Side-chain replacements in a nanobody against a Sphingopyxis DUF6878 domain-containing protein

Target, the DUF6878 domain-containing protein from Sphingopyxis: MQPVNKAALFSALKACDIAKIIVRFDGYGDSGQIEEVTAFLADDQECALPDELVELQKIQFGEEAQLAVRTSLTEAIEAIAYAYLASTHSGWENNEGAFGQFLFDVSAGTVTLDYNERYETSENFSHEF

Starting nanobody, numbered sequentially along the chain: QVQLQESGGGTVQPGGSLKLSCSAAPENTPVFVNIGWFRQAPGQEREFVAGINSFVDGAYYADSVKGRFTISRDNAMNAVYLQMNSVKAEDTAVYYCAANTRLVPRFGEEDLDYWGQGTQVTVSS

Predicted starting complex, target first:
Amino acid sequence: MQPVNKAALFSALKACDIAKIIVRFDGYGDSGQIEEVTAFLADDQECALPDELVELQKIQFGEEAQLAVRTSLTEAIEAIAYAYLASTHSGWENNEGAFGQFLFDVSAGTVTLDYNERYETSENFSHEF
Amino acid sequence: QVQLQESGGGTVQPGGSLKLSCSAAPENTPVFVNIGWFRQAPGQEREFVAGINSFVDGAYYADSVKGRFTISRDNAMNAVYLQMNSVKAEDTAVYYCAANTRLVPRFGEEDLDYWGQGTQVTVSS
């Protein structure tokens, strides 16, 4: 994920007086998905994400240069969270999957990931009668 | 009009390999983010095979092809590839390239707005 995109998102969130974002995800099943994106004001009161656009940078398919794209705050948050998951825990959405949450702390300028993996185990019990 | 072009289809023996290519043209092509492969065997519904998202840099596979197929991107060649290894008779189908402009991974058939014409892959002994 490009550092410029994190900065653009945080600048846009700050301009909307949003102090933190919590992103929950769960990768169980065939494909992972973000379950919930929740925004909070400085006093921890939950608020709706506004219909604001943010400009992100990406490499266009078949191009080497970055291209600016405008997207909603919600889609930007989700895309950045997916990119962090892909870069830190590729395959999180497959097999048993993983779950957790991100904390986007706007005042600290940080994104923290709480990541939990699932795996299958079995226990054998034997009874004789 | 934006068109996706598939190439590389053909006949291959079971256990063999084949490489499919997908490219986009011409000018005014949308900025594609999700590019994927779907396939349709005779009498079957079209199914997802593999996809790549250029924003999150992620690759995604149907369970039926994991470990055998690899999707990749070559920005210098303006192409997305599907490397098909250890092919089985069940892989016989028309393969379609499809794309959308969403930043998040979205590979439902209804999420893909741009489709190629398809290329035939036949696995026969």
């Amino acid at each position: 994920m490009q550092p410029v995109n994190k900065a653009a998102l945080f600048s846009a969130l700050k301009a909307c007086d949003i102090a933190k974002i919590i992103v929950r995800f769960d990768g169980y099943g065939d494909s992972g998905q973000i379950e919930e994106v929740t925004a909070f004001l400085a006093d921890d009161q939950e608020c709706a994400l506004p219909d604001e656009l943010v400009e992100l940078q990406k490499i266009q398919f078949g191009e080497e240069a970055q291209l600016a794209v405008r997207t909603s705050l919600t889609e930007a948050i989700e895309a950045i969270a997916y990119a962090y998951l892909a870069s830190t825990h590729s395959g999180w959405e497959n097999n048993e999957g993983a779950f957790g949450q991100f904390l986007f702390d706007v005042s600290a300028g940080t994104v923290t990931l709480d990541y939990n993996e699932r795996y299958e185990t079995s226990e054998n019990f034997s009874h004789e009668f | 009009q934006v068109q996706l072009q598939e190439s590389g289809g053909g006949t291959v023996q079971p256990g063999g390999s084949l490489k499919l290519s997908c490219s986009a043209a011409p000018e005014n092509t949308p900025v594609f983010v999700n590019i994927g492969w779907f396939r349709q065997a005779p009498g079957q519904e079209r199914e997802f095979v593999a996809g790549i998202n250029s924003f999150v840099d992620g690759a995604y596979y149907a369970d039926s092809v994991k470990g055998r197929f690899t999707i990749s991107r070559d920005n210098a060649m303006n192409a997305v590839y599907l490397q098909m290894n250890s092919v089985k008779a069940e892989d016989t189908a028309v393969y379609y390239c499809a794309a959308n402009t969403r930043l998040v991974p979205r590979f439902g058939e209804e999420d893909l707005d741009y489709w190629g014409q398809g290329t035939q892959v036949t696995v026969s002994s």

All structures and binding outcomes here were computed, and none was measured experimentally.

Mutant 1. Phe55Tyr, in the nanobody's CDR2, underperformed the starting design in silico. The phenylalanine had rested against target Lys58 and Ala79, whereas the tyrosine version could not be placed reliably on the target. Tyrosine adds only a hydroxyl, so the site probably tolerated extra length or polarity poorly. Phe55 stayed.

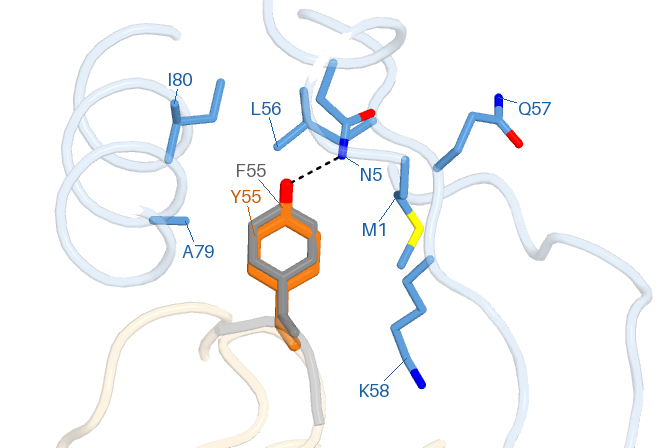
Phe55Tyr, with the old side chain in gray, the new one in orange and target residues in blue, including Leu56, Lys58 and Ala79. Dashes in these pictures mark polar contacts in a single prediction; the discussion ignores those that don't recur across predictions.

Mutant 2. Pro30Leu, in CDR1, was predicted to be harmless but no improvement on the starting design. Neither residue made lasting contact with the target, so the larger hydrophobic side chain apparently found nothing to cover. The replacement was not kept.

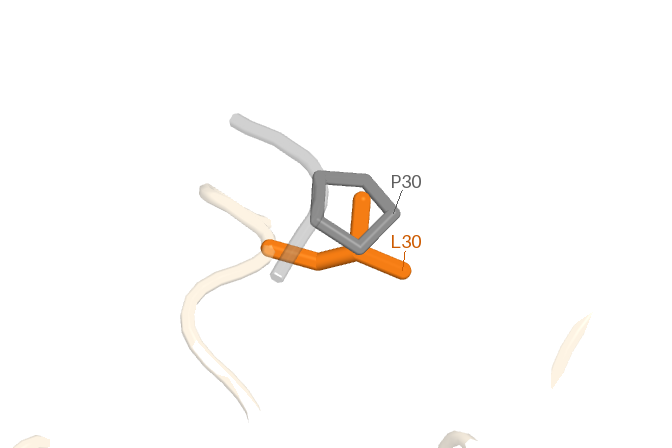
Pro30Leu, with no target residue near enough to be drawn.

Mutant 3. Gly58Asn, in CDR2, was predicted to be helpful. Glycine had made no consistent contact, while asparagine reached target Ala86. Nearby, binder Ser54 gained a hydrogen bond to target Lys58, and binder Phe55 lost its contact with that lysine. The benefit may have come from the added packing, a small resettling of the loop, or both. This became the best design so far.

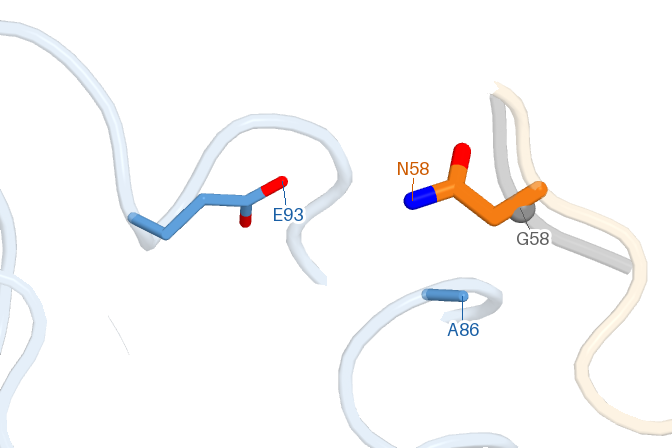
Gly58Asn beside target Ala86 and Glu93.

Mutant 4. Ile35Val, in CDR1, left predicted binding about level with the Gly58Asn design. The position did not engage the target with either side chain, which fitted the lack of effect from trimming one carbon. Ile35 was retained.

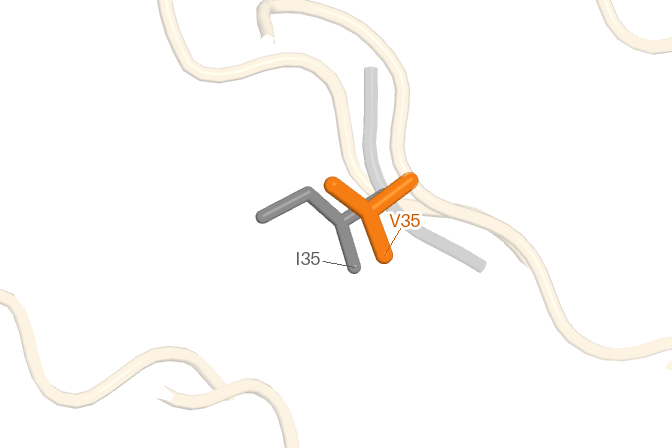
Ile35Val, with no target residue within drawing distance.

Mutant 5. Leu103Glu, in CDR3, was expected to hurt badly. Leucine had nestled against target Val69, Thr71, Glu75 and Ala79, with a backbone hydrogen bond to Glu75. With glutamate, no dependable binding arrangement emerged. A likely reason was the cost of burying a carboxylate on a partly nonpolar surface, right beside another negative charge. Leu103 stayed.

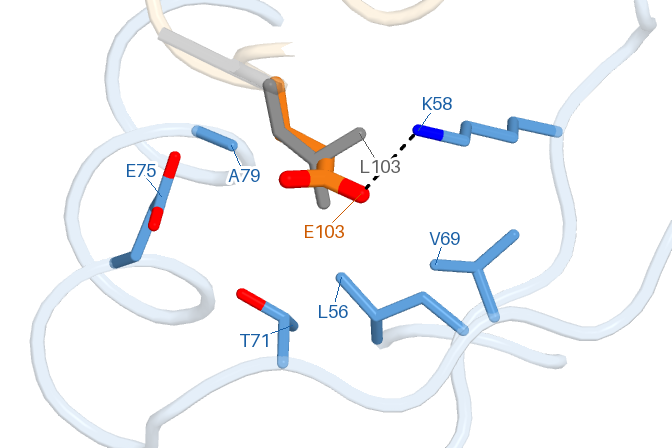
Leu103Glu among target Val69, Thr71, Glu75 and Ala79.

Mutant 6. Val104His, at the next CDR3 position, underperformed the best design so far by a wide margin in silico. Valine had lain against Glu78, Ala79 and Tyr82 on a target helix, and the histidine mutant had no convincing docked structure. A larger, more polar ring probably could not sit as close to the helix as the compact valine had. It was discarded.

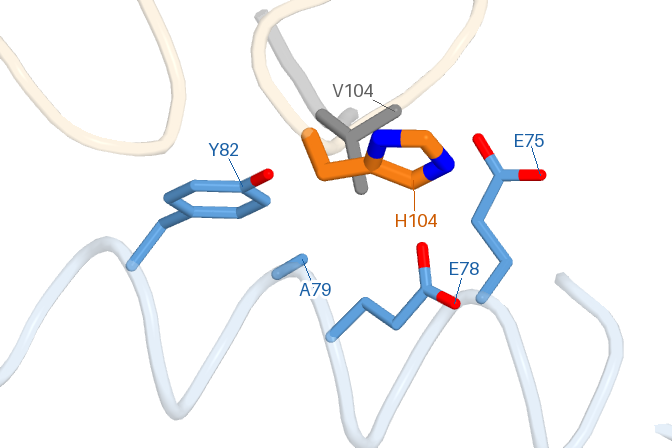
Val104His with target Glu75, Glu78, Ala79 and Tyr82.

Mutant 7. Phe55Tyr, this time on top of Gly58Asn, was expected to give a weaker binder. In this background phenylalanine had touched target Leu56 and Ala79. Tyrosine held on to Ala79 and formed a hydrogen bond with target Asn5, but left Leu56, and the bond from binder Ser54 to target Lys58 disappeared. Binder Arg73 also no longer sat near that lysine's like charge. Apparently neither this relief nor the new hydrogen bond repaid the losses, and Phe55 was kept.

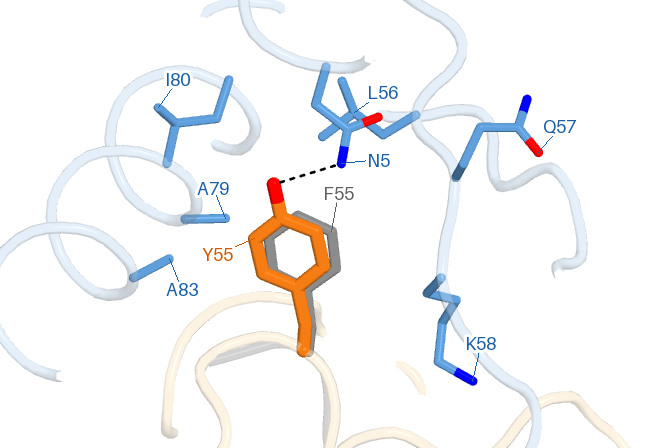
Phe55Tyr in the Gly58Asn background, with target Asn5, Leu56, Lys58 and Ala79.

Mutant 8. Leu103Tyr was predicted to be very harmful. Leucine's fit against target Val69, Thr71, Glu75 and Ala79 gave way to a complex too uncertain to interpret. Tyrosine is uncharged, so repulsion could not be the whole story at this position. Its long, rigid ring probably suited the site less well than a branched aliphatic chain. The mutant was dropped.

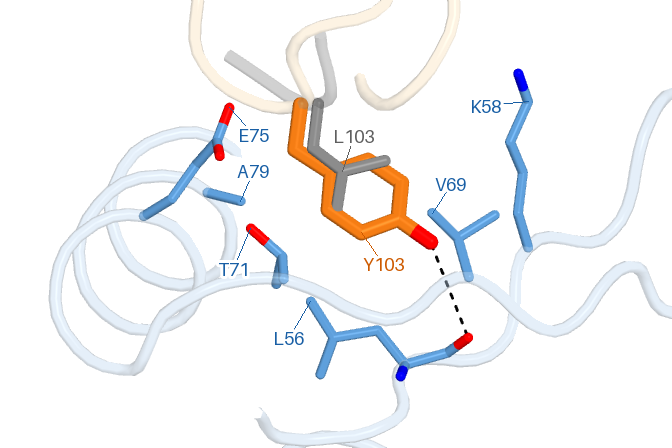
Leu103Tyr surrounded by target Leu56, Val69, Thr71, Glu75 and Ala79.

Mutant 9. Phe55Ser was expected to be a much weaker binder than the best design so far. It removed the ring that had covered target Leu56 and Ala79, and the nanobody no longer settled into a credible position. A small polar side chain presumably left that hydrophobic surface unfilled. Phe55 remained.

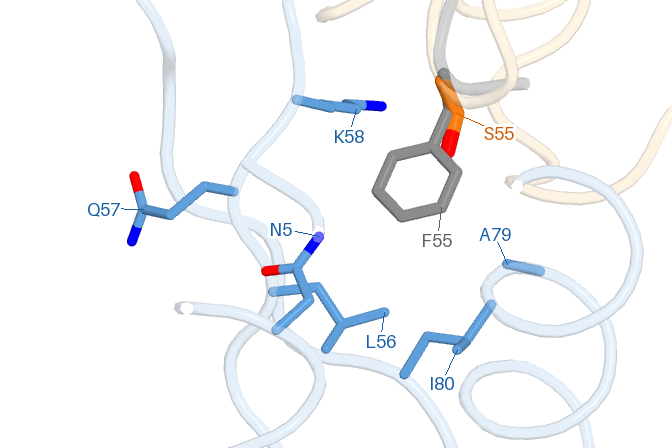
Phe55Ser near target Leu56, Lys58, Ala79 and Ile80.

Mutant 10. Leu103His underperformed severely in silico. No trustworthy interface remained to compare with leucine's contacts around target Val69 and Glu75. Histidine is smaller than tyrosine but still flat and polar, which strengthened the inference that this site preferred an aliphatic group. The Gly58Asn design stood.

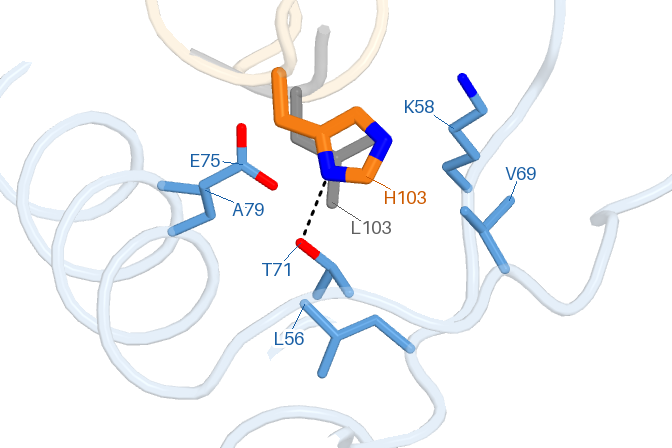
Leu103His alongside target Val69, Thr71, Glu75 and Ala79.

Mutant 11. Glu109Pro, in CDR3, outperformed the best design so far in silico. Neither residue had a persistent target partner, so the contacts did not explain the gain. Proline restricts the backbone and might have steadied the loop, and removing a negative charge might have helped against an acidic target, but both ideas were conjecture. The replacement was carried forward with Gly58Asn.

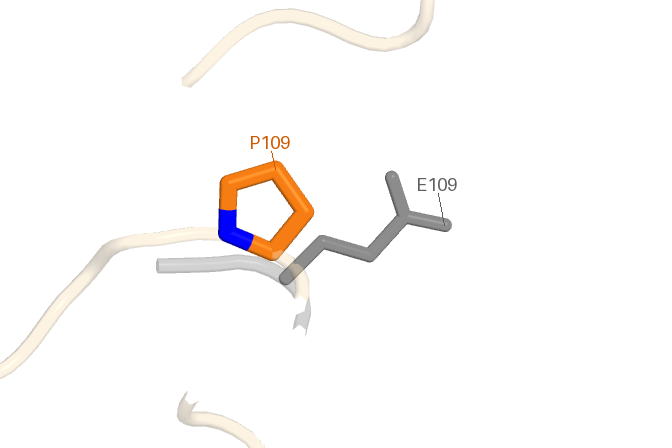
Glu109Pro, with no target residue close enough to appear.

Mutant 12. Val56Thr, in CDR2, was predicted to be strongly harmful relative to Gly58Asn/Glu109Pro. Valine had leaned on target Tyr82, and threonine touched both Tyr82 and Ala83. Binder Val31 also gained contacts with target Lys58 and Gln60, as did binder Val33 with Lys58. These additions did not account for the result. Threonine is nearly valine's shape with a hydroxyl replacing a methyl, so partly burying that hydroxyl may have been costly. Val56 stayed.

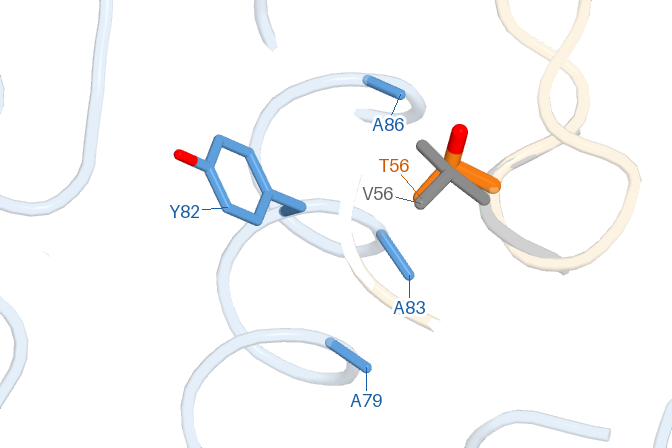
Val56Thr facing target Ala79, Tyr82, Ala83 and Ala86.

Mutant 13. Asn58Arg was expected to hurt. Arginine preserved the contact with target Ala86 and added a salt bridge to target Glu93, while binder Leu103 picked up target Ala79, which it had not steadily touched in the Gly58Asn/Glu109Pro design. The contacts offered no clear reason for the decline. An exposed salt bridge often contributes little, and it may not have paid for immobilizing such a long side chain. Asn58 was kept.

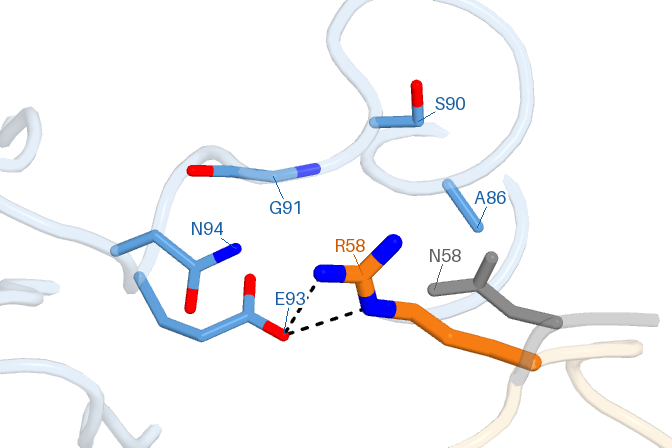
Asn58Arg with target Ala86, Ser90, Glu93 and Asn94.

Mutant 14. Leu103Asn was expected to bind far more weakly than the best design so far. Leucine had been seated on target Val69, Thr71 and Glu75, with its backbone hydrogen bond intact, whereas the mutant's placement was unresolved. Asparagine is close to leucine in size and branching, which suggested that nonpolar character mattered here as well as shape. It was not adopted.

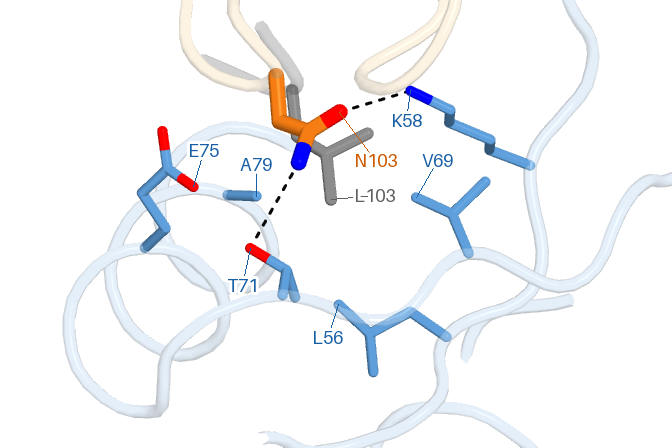
Leu103Asn next to target Val69, Thr71, Glu75 and Ala79.

Mutant 15. Pro30Asp, in CDR1, was predicted to be helpful. Where proline had made no stable contact, aspartate lay against target Gln60 and formed a backbone hydrogen bond with target Lys58. Binder Phe55 gained a contact with target Asn5, and binder Val31 lost its contact with target Leu67. Leucine at position 30 had made little difference, albeit in an earlier background, so removing proline was probably not enough. A short acidic residue may have favored a loop position near the lysine. The replacement joined the best design so far.

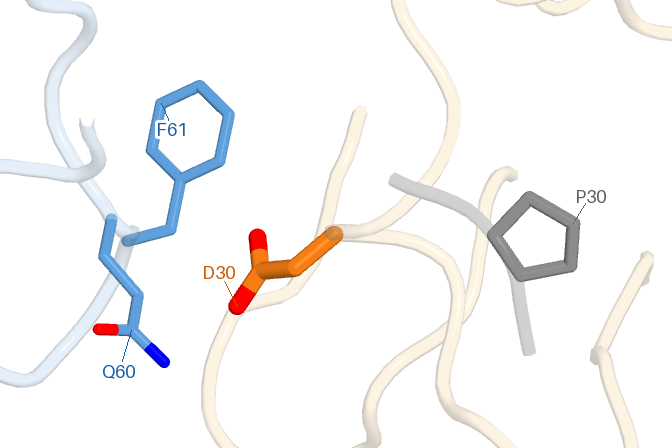
Pro30Asp, with the old binder laid onto the new pose, beside target Gln60 and Phe61.

Mutant 16. Val56Leu greatly underperformed Pro30Asp/Gly58Asn/Glu109Pro in silico. Both side chains met target Tyr82 and Ala83, but other contacts came apart. Binder Phe55 left target Asn5, binder Asn58 left target Ala86, and binder Lys66 lost a hydrogen bond to target Asn94. The longer leucine plausibly propped CDR2 away from the helix, so being hydrophobic seemed insufficient here. Val56 was retained.

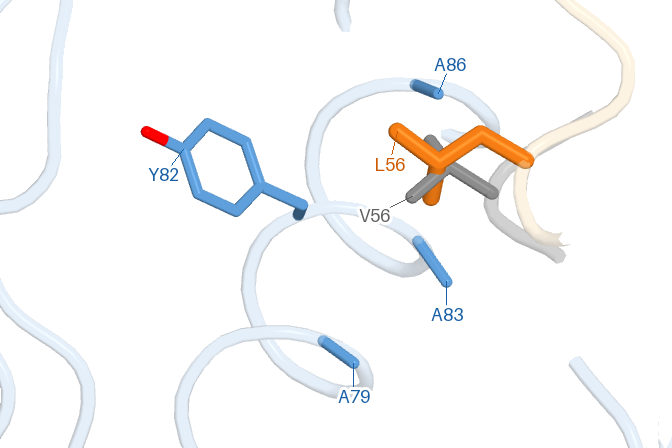
Val56Leu against target Ala79, Tyr82, Ala83 and Ala86.

Mutant 17. Phe55Val was predicted to be highly harmful. Phenylalanine had spanned target Asn5, Leu56, Ala79 and Ile80, while valine touched only target Lys58. Binder Ser54 exchanged its hydrogen bond to that lysine for one between its backbone and that of target Ile59. Although nonpolar, valine was probably too short to reach the patch that the ring had filled. It was set aside.

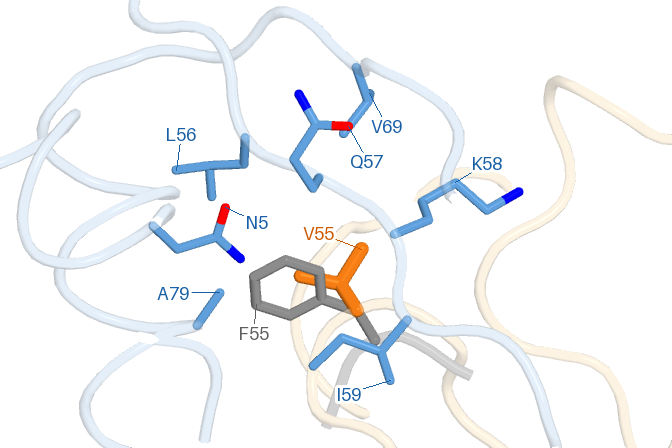
Phe55Val amid target Asn5, Leu56, Lys58, Ile59 and Ala79.

The best design overall was Pro30Asp/Gly58Asn/Glu109Pro. It far outperformed the starting nanobody in silico, although confidence in its modelled interface was only moderate.

Final sequence: QVQLQESGGGTVQPGGSLKLSCSAAPENTDVFVNIGWFRQAPGQEREFVAGINSFVDNAYYADSVKGRFTISRDNAMNAVYLQMNSVKAEDTAVYYCAANTRLVPRFGPEDLDYWGQGTQVTVSS

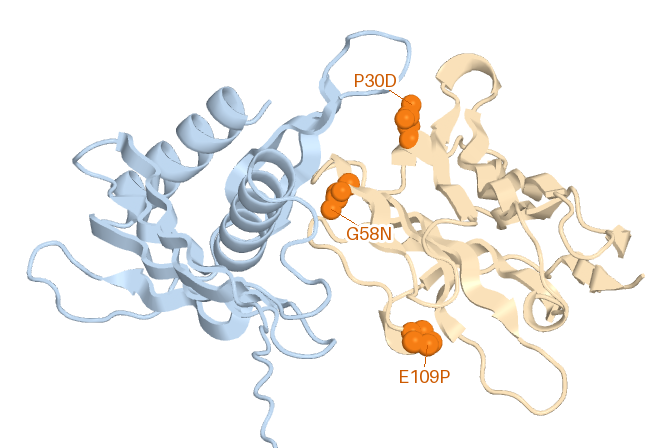
The whole final complex, with the target in pale blue, the binder in pale orange and the side chains of Pro30Asp/Gly58Asn/Glu109Pro as orange spheres.

The predictions favored a binder with closely fitted nonpolar side chains on the target helix running through Glu75 to Ala86 and on the neighboring strands. Among the residues tried, binder position 55 did best with phenylalanine over target Leu56, Ala79 and Ile80, and position 103 with leucine against target Val69, Thr71 and Glu75. Binder positions 56 and 104 favored compact valines beside target Tyr82, which binder Pro105 also touched.

Around that core, the predictions favored asparagine at binder position 58, aspartate at 30 and proline at 109, the last without direct contact. The final model also had hydrogen bonds from binder Asp30, Phe32 and Ser54 to target Lys58, and salt bridges from binder Arg102 and Arg106 to target Glu75 and Glu78, respectively. Of those binder positions, only 30 was varied.

The replacements to avoid, according to these predictions, were polar or charged groups at binder positions 55, 56, 103 and 104, a smaller side chain at 55, a bulkier one at 56, rings at 103 or 104, and arginine at 58. An extra hydrogen bond or salt bridge did not guarantee better predicted binding, and every gain came from leaving the core residues intact and adjusting the loops around them.